The target is an extracellular membrane protein containing a CFEM domain. The site was a patch of helices and adjoining loops, with hydrophobic side chains flanked by charged ones.

Target sequence: MKYSFIVAATGFALSLAAELQPWKSGPGGTEEECKKLSLQKARECFDSHEARPATEPKLPWQDGEWKANPRQFKLCNDTHSNPNFKFRPILEQFCGTEIYCNLFDQDKTRVDGLFKSTKHCLDSHEAAP

Starting design, an 84-residue minibinder: MKKRKITYEDGLDLLEDFIKTMDPESFLKKAEKYEFPKTGKIKDEIIEESKNFNFEEKKEAVFEILDLMFSELLEERKRKRKKQ

Predicted structure:
Amino acid sequence: MKYSFIVAATGFALSLAAELQPWKSGPGGTEEECKKLSLQKARECFDSHEARPATEPKLPWQDGEWKANPRQFKLCNDTHSNPNFKFRPILEQFCGTEIYCNLFDQDKTRVDGLFKSTKHCLDSHEAAP
Amino acid sequence: MKKRKITYEDGLDLLEDFIKTMDPESFLKKAEKYEFPKTGKIKDEIIEESKNFNFEEKKEAVFEILDLMFSELLEERKRKRKKQ
Repeated sequence: MKYSFIVAATGFALSLAAELQPWKSGPGGTEEECKKLSLQKARECFDSHEARPATEPKLPWQDGEWKANPRQFKLCNDTHSNPNFKFRPILEQFCGTEIYCNLFDQDKTRVDGLFKSTKHCLDSHEAAP
Repeated sequence: MKKRKITYEDGLDLLEDFIKTMDPESFLKKAEKYEFPKTGKIKDEIIEESKNFNFEEKKEAVFEILDLMFSELLEERKRKRKKQ
């Protein structure tokens, strides 16, 4: 049995949870490697890594296609509000960054795990225009 | 039978119909009639495999196809806006 020696600090469960792989920046890094997987696998991949660091470049804010079309806004709301609908708002381009980021706190099963929380997601993007 | 090239509005129609009905069989039959220029081969493979799926598995197939479809359609839509 191979245990971590961190037990003396807090507890055995915390030392197991601390066995995250470091985030690798740049081409071929963690974001690229995990994002190419299916939704469930991508979430597992990201969950096994340390959080995307604040030193990474900010991602562009996307307003989403809904601003040009009220029909799309309704469809984004309808998919978002239906717990049996697993349509990824992974199409950040479709529903916009705000709806995408909010899902990290609201329902992690619908997102890829790239961010650890809504706040982490929003802080990783450029400010909304 | 000839397939029509999917348009962005066709994609919205497919999504809207599925949200309203939650009927994966109806979605899969409709999606089969369209050509997805970049992801059509993957889409058709999913549809063929789904013929033996139960209800919940067919829903998962629909979600995968929606992802393929909108990833392609939104990319093309952004390209058109850049060209002005």

All structures and binding outcomes here were computed rather than measured. The binder met the site with helices 1 and 4. Each trial mutated the best design so far, called the template, and was compared with it.

Trial 1 changed leucine 66 to glutamate in helix 4, where the leucine rested against the target's Phe85. After this mutation, the binder showed a large loss in predicted affinity, and no reliable pose emerged. The likely cost was placing a charge against an aromatic ring, where it would be poorly solvated.

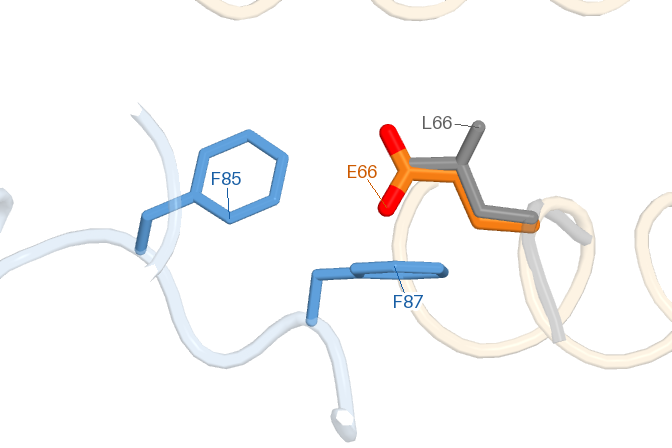
Leucine 66 (gray) to glutamate (orange), laid onto the template's pose, with target Phe85 and Phe87 (blue). In every panel, a dashed line is a polar contact in that particular model; the text goes by what most predictions agree on, which may be fewer bonds.

Trial 2 changed glutamate 64 to aspartate and aspartate 67 to asparagine, both in helix 4. Glu64 had no steady contact, while Asp67 formed a salt bridge with target Arg88 and touched Ile90. The pair was expected to leave binding as it was, so the template stayed. Asn67 only grazed Ile90, and Asp64 brushed target Ser38, Leu39 and Arg88, suggesting that the bridge was dispensable or its loss was offset.

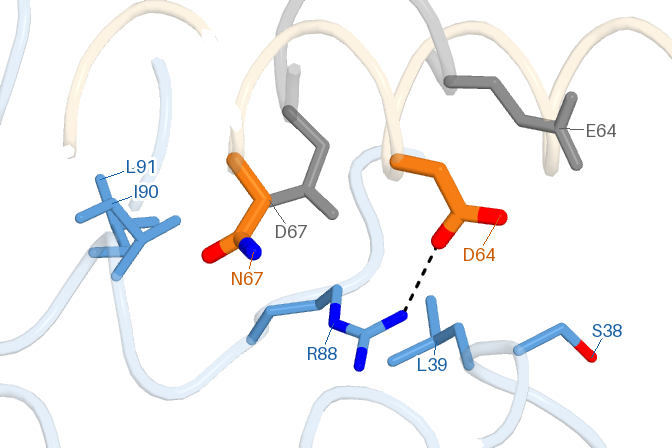
Aspartate 67 to asparagine and glutamate 64 to aspartate, with target Ser38, Leu39, Arg88, Ile90 and Leu91.

Trial 3 changed glutamate 16 to isoleucine in helix 1 and phenylalanine 63 to tyrosine in helix 4. Glu16 paired with target Arg71 and touched Leu75, and Phe63 lay against target Phe85 and Lys86. In the prediction, the variant seemed to bind less strongly than the template. Its pose was uncertain, and either the lost salt bridge or the added hydroxyl could have been responsible.

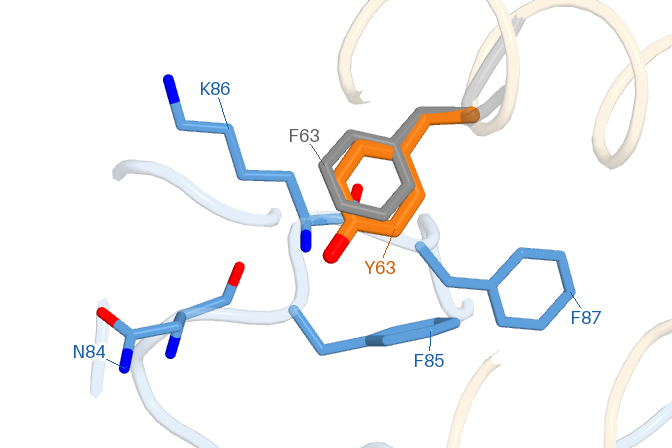
Phenylalanine 63 to tyrosine, laid onto the template's pose, with target Asn84, Phe85, Lys86 and Phe87.

Trial 4 combined isoleucine 19 to leucine with phenylalanine 63 to glutamate. Ile19, in helix 1, touched target Asp78, Thr79 and Phe85. Together the mutations had a neutral influence on predicted binding and were not kept. Both new residues still met Phe85, and Glu63 and binder Lys59 hydrogen bonded to the target backbone at Lys86 and Asn84, respectively. These bonds may have balanced lost packing, including that of binder Leu15 and Phe70 against target Phe94.

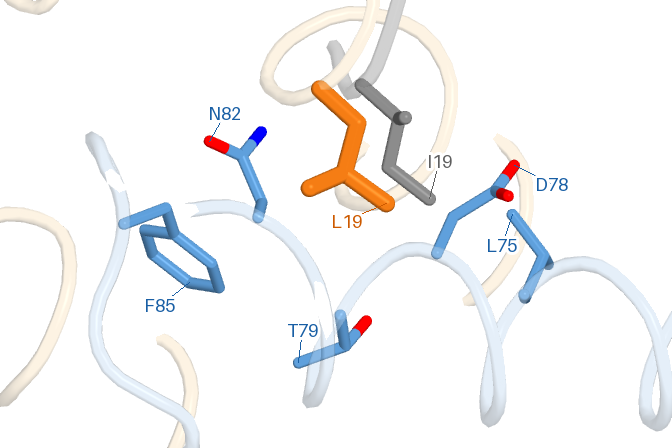
Isoleucine 19 to leucine, with target Leu75, Asp78, Thr79, Asn82 and Phe85.

Trial 5 changed arginine 77 to glutamine in helix 4, where the arginine bridged to target Glu65. Afterward, predicted affinity was on a par with the template's. Gln77 made no steady contact, while binder Leu74 picked up target Ile90. Salt bridges open to water often contribute little, which may have been the case here.

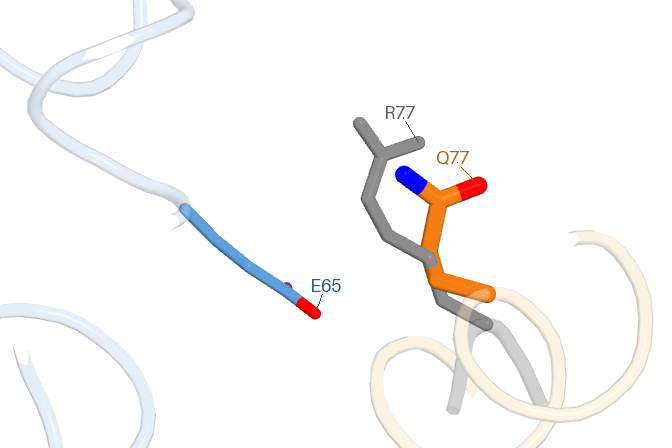
Arginine 77 to glutamine, with target Glu65.

Trial 6 changed arginine 81 to asparagine, a turn further along, where the arginine also paired with target Glu65. This was expected to leave binding about the same. Asn81 had no lasting contact, so apparently either arginine could be spared while the other remained.

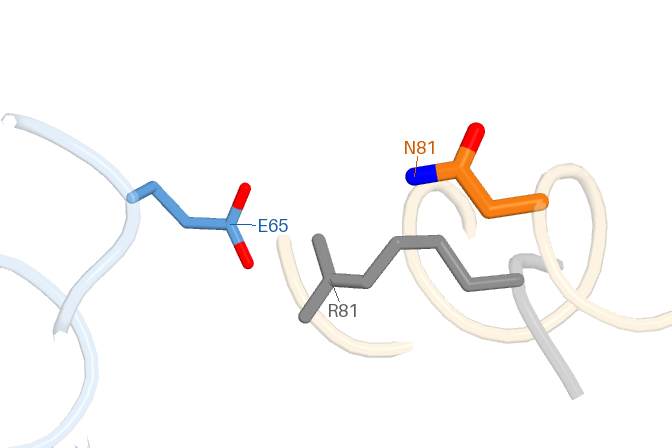
Arginine 81 to asparagine, with target Glu65.

Trial 7 changed glutamate 75 to serine, at a helix 4 position with no steady target contact. The modelled variant seemed to bind about as strongly as the template. Serine did not engage the target either, which probably explains the tolerance.

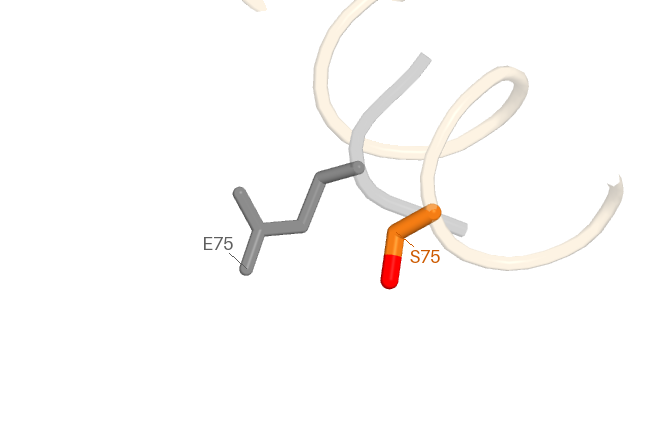
Glutamate 75 to serine, with no target residue close enough to draw.

Trial 8 changed serine 71 to aspartate and glutamate 75 to lysine. Neither original helix 4 residue held a target contact. The pair had a neutral effect on computed binding, and the starting design remained the template. Asp71 just reached target Ile90 and Gln93, and Lys75 found no partner, so both charges were probably too peripheral to matter.

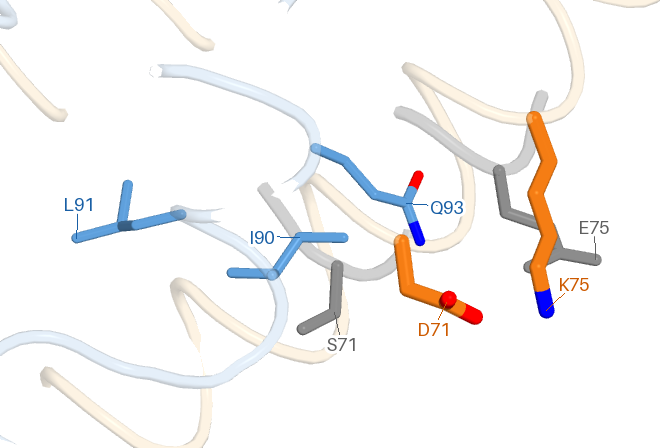
Serine 71 to aspartate and glutamate 75 to lysine, with target Ile90, Leu91 and Gln93.

Trial 9 changed phenylalanine 63 to lysine, replacing the ring that lay against target Phe85 and Lys86. After this mutation, predicted affinity fell far below the template's, with no dependable pose. Since glutamate had been tolerated here, albeit with a second mutation, losing the ring seemed an incomplete explanation. Repulsion from target Lys86 and Arg88 was a plausible contributor.

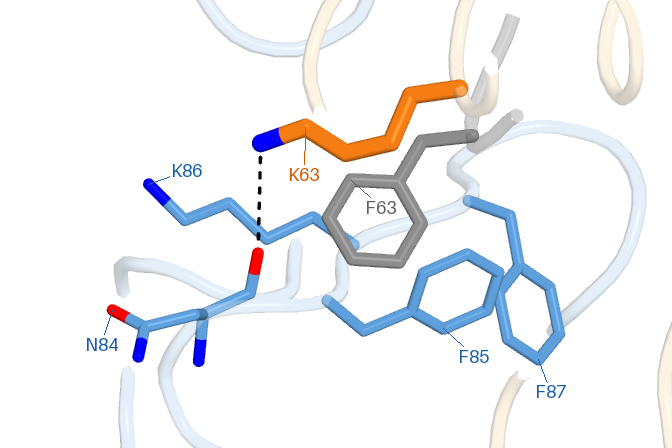
Phenylalanine 63 to lysine, with target Asn84, Phe85, Lys86 and Phe87.

Trial 10 changed leucine 15 to valine in helix 1 and glutamate 60 to arginine in helix 4. Leu15 sat among target Leu75, Thr79, Phe85 and Phe94, and Glu60 paired with target Lys86. The mutations were expected to weaken binding greatly, and the binder could not be placed with confidence. Valine may have underfilled the pocket and arginine may have repelled Lys86, but the effects could not be separated.

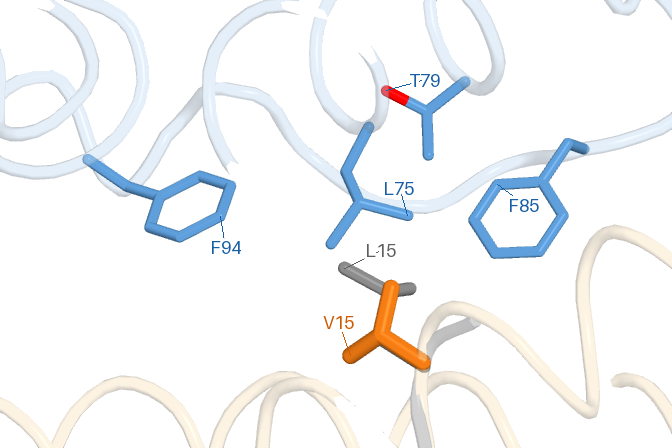
Leucine 15 to valine, laid onto the template's pose, with target Leu75, Thr79, Phe85 and Phe94.

Trial 11 changed leucine 15 to tyrosine in that same pocket, and glutamate 16 to tyrosine beside target Arg71 and Leu75. The variant seemed, by prediction, to bind less strongly than the template. With no trustworthy pose, the cause stayed open: possibly a poorly accommodated hydroxyl at 15, or the loss of Glu16's salt bridge, as in trial 3.

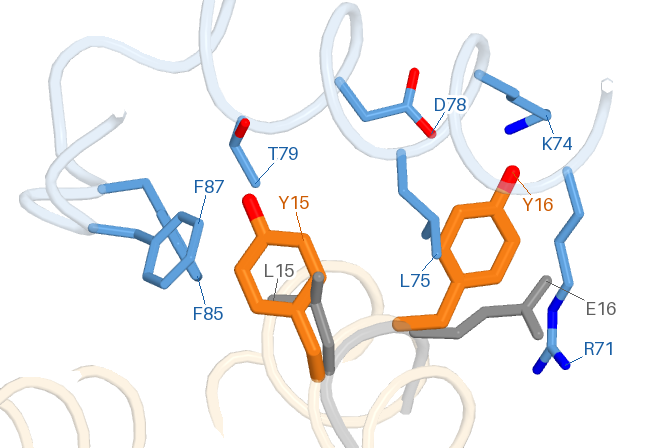
Leucine 15 and glutamate 16 to tyrosine, laid onto the template's pose, with target residues including Arg71, Leu75, Thr79 and Phe85.

Trial 12 changed tyrosine 8 to phenylalanine and phenylalanine 63 to glutamine. Tyr8, in helix 1, hydrogen bonded to target Gln72, and Phe63 touched target Phe85 and Lys86. The combination had a neutral influence on predicted binding and was set aside. Phe8 leaned on target Gln72 and Phe94, while Gln63 kept the Phe85 contact and bonded to the Lys86 backbone, though binder Ile19 lost Phe85. As with glutamate, that backbone bond may have compensated for the ring.

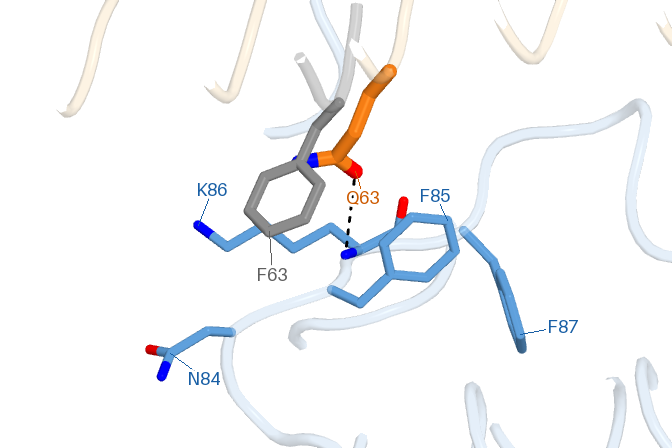
Phenylalanine 63 to glutamine, with target Asn84, Phe85, Lys86 and Phe87.

Trial 13 changed aspartate 13 to serine and leucine 15 to tryptophan, both in helix 1. Asp13 formed a salt bridge with target Arg71, and Leu15 occupied the hydrophobic pocket. After these mutations, the binder showed a large gain in predicted affinity and became the template.

Trp15 kept the contacts with target Leu75, Thr79, Phe85 and Phe94 and added a hydrogen bond to Thr79, while Ser13 hydrogen bonded to Arg71. Elsewhere, binder Glu16 settled against Arg71, Ile19 gained a backbone hydrogen bond to target Asn82, and binder Leu12 lost Leu75. The indole probably suited the pocket by offering both a broad nonpolar surface and an NH donor, though this trial alone could not divide the credit.

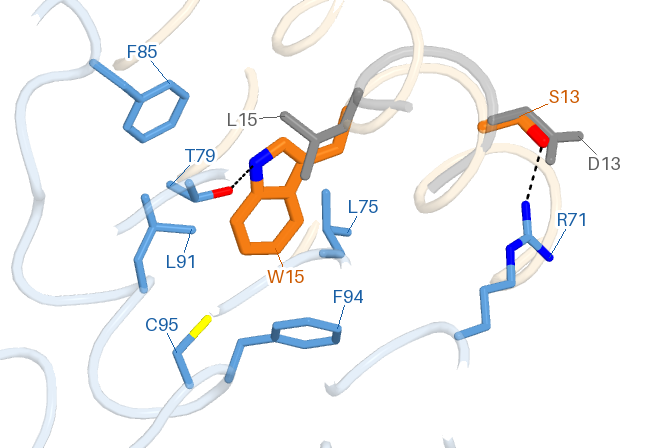
Leucine 15 to tryptophan and aspartate 13 to serine, with target Arg71, Leu75, Thr79, Phe85, Leu91, Phe94 and Cys95.

Trial 14 changed tryptophan 15, with its pocket contacts and bond to target Thr79, back to leucine while retaining Ser13. This was expected to weaken binding sharply, so tryptophan stayed. Leucine reached only target Leu75 and Phe85. Binder Leu12 regained Leu75, but binder Glu60 and Phe63 lost contacts with target Arg88. By isolating position 15, the reversal pointed to tryptophan as the main source of the preceding gain.

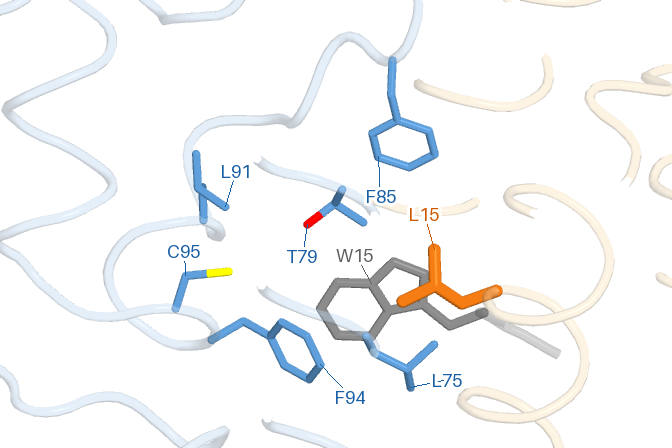
Tryptophan 15 to leucine, with target Leu75, Thr79, Phe85, Leu91, Phe94 and Cys95.

Trial 15 changed glutamate 9 to leucine in helix 1 and leucine 66 to alanine. In this template Glu9 only skimmed target Arg71, and Leu66 still rested on target Phe85. The modelled variant seemed to bind far less strongly and had no reliable pose. Alanine probably left a gap beside Phe85, consistent with trial 1 in suggesting a need for nonpolar bulk, although Leu9 may have contributed.

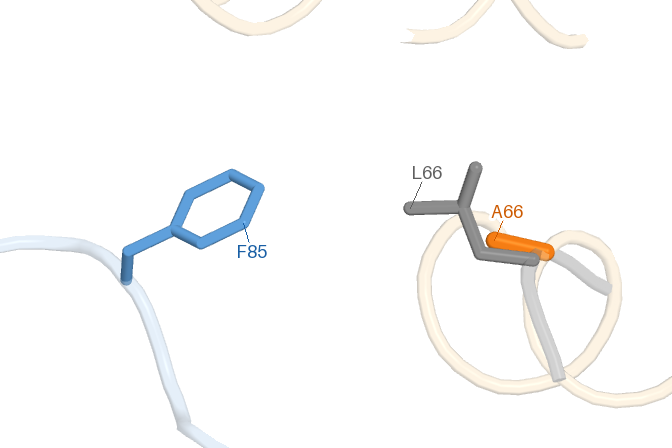
Leucine 66 to alanine, with target Phe85.

Trial 16 changed glutamate 9 to aspartate, shortening the side chain that skimmed target Arg71. This mutation favored predicted binding and joined Ser13 and Trp15 in the template. Asp9 made both a salt bridge and a backbone hydrogen bond with Arg71, so the shorter acid probably positioned its charge better. Packing also shifted: binder Leu12, Met22 and Phe70 gained target Leu75, Phe85 and Leu91, respectively, while binder Tyr8 and Leu12 stopped pressing on target Gln72, and Leu12 left target Phe94.

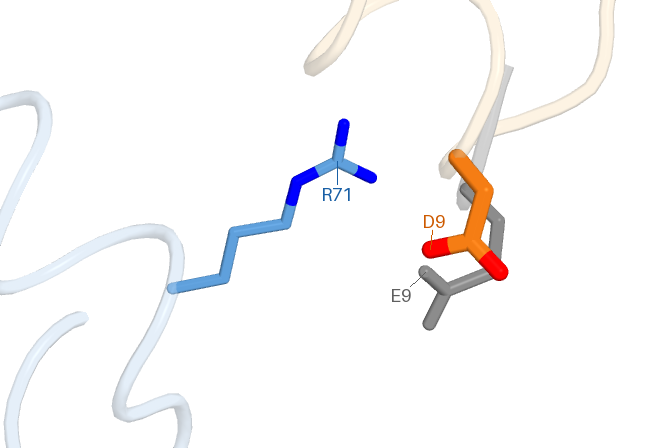
Glutamate 9 to aspartate, with target Arg71.

Trial 17 changed lysine 78 to histidine, at a helix 4 position without steady target contact. Afterward, the binder showed a loss in predicted affinity relative to the template. His78 made no steady contact either, but binder Ile19 lost target Thr79, and binder Arg77 lost a hydrogen bond to the backbone of target Gln93. The contacts did not reveal how the mutation caused this.

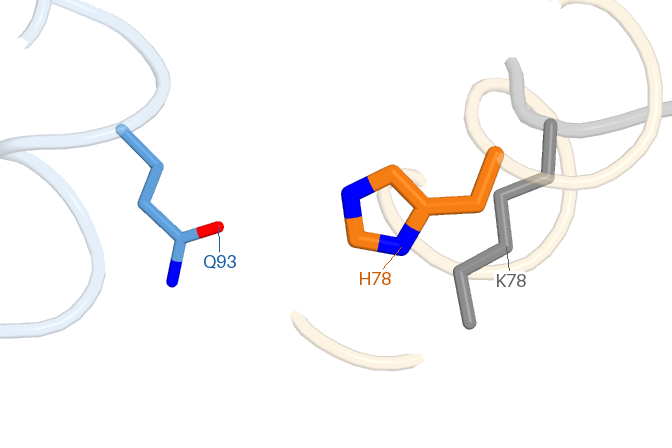
Lysine 78 to histidine, with target Gln93.

Trial 18 changed methionine 22 to glycine and glutamate 64 to aspartate. Met22, in the loop after helix 1, lay against target Asn84 and Phe85, while Glu64 had no steady partner. The pair was expected to weaken binding. Gly22 lost those contacts and binder Arg77 again lost its bond to target Gln93, although Asp64 bridged to target Arg88. Since Asp64 had been part of a neutral pair in trial 2, removing the methionine was the likelier cause.

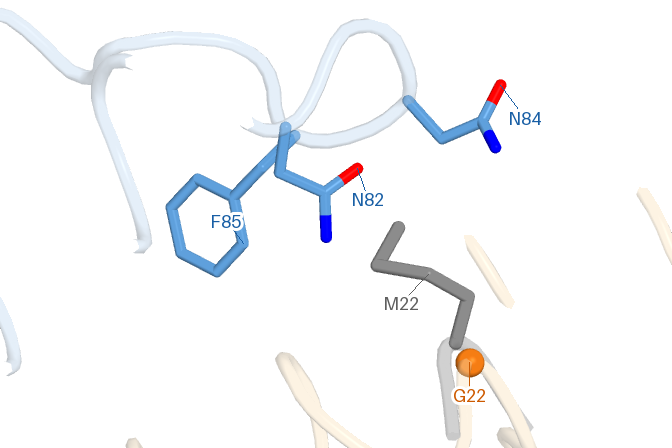
Methionine 22 to glycine, with target Asn82, Asn84 and Phe85.

The best design overall came from trial 16 and carried glutamate 9 to aspartate, aspartate 13 to serine and leucine 15 to tryptophan. It was predicted to bind far better than the start, with a confidently modelled interface.

Final sequence: MKKRKITYDDGLSLWEDFIKTMDPESFLKKAEKYEFPKTGKIKDEIIEESKNFNFEEKKEAVFEILDLMFSELLEERKRKRKKQ

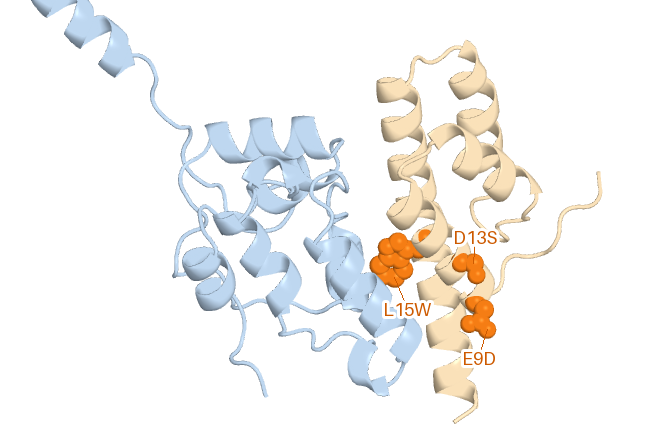
The final complex, with the target pale blue, the binder pale orange and side chains that differ from the start as orange spheres.

Above all, the predictions favored tryptophan at binder position 15, where it finally lay among target Leu75, Cys76, Phe85, Leu91 and Cys95 and hydrogen bonded to Thr79. They also favored nonpolar cover for target Phe85, supplied by binder Phe18, Ile19, Met22, Phe63 and Leu66, with the clearest evidence for Leu66. Binder Phe70, Leu73 and Leu74 covered target Phe94 but were never varied. Around target Arg71, the preferred arrangement was a short acid at binder position 9, alongside Ser13 and Glu16.

Charged or tiny residues at 66 and lysine at 63 were disfavored, although 63 accepted glutamate or glutamine in paired mutations. On weaker evidence from pairs, the predictions also argued against valine or tyrosine at 15, replacing the acids at 16 or 60, and glycine at 22. Individual salt bridges from binder positions 67, 77 and 81 appeared expendable and position 75 was permissive, but histidine at 78 was best avoided despite making no steady contact.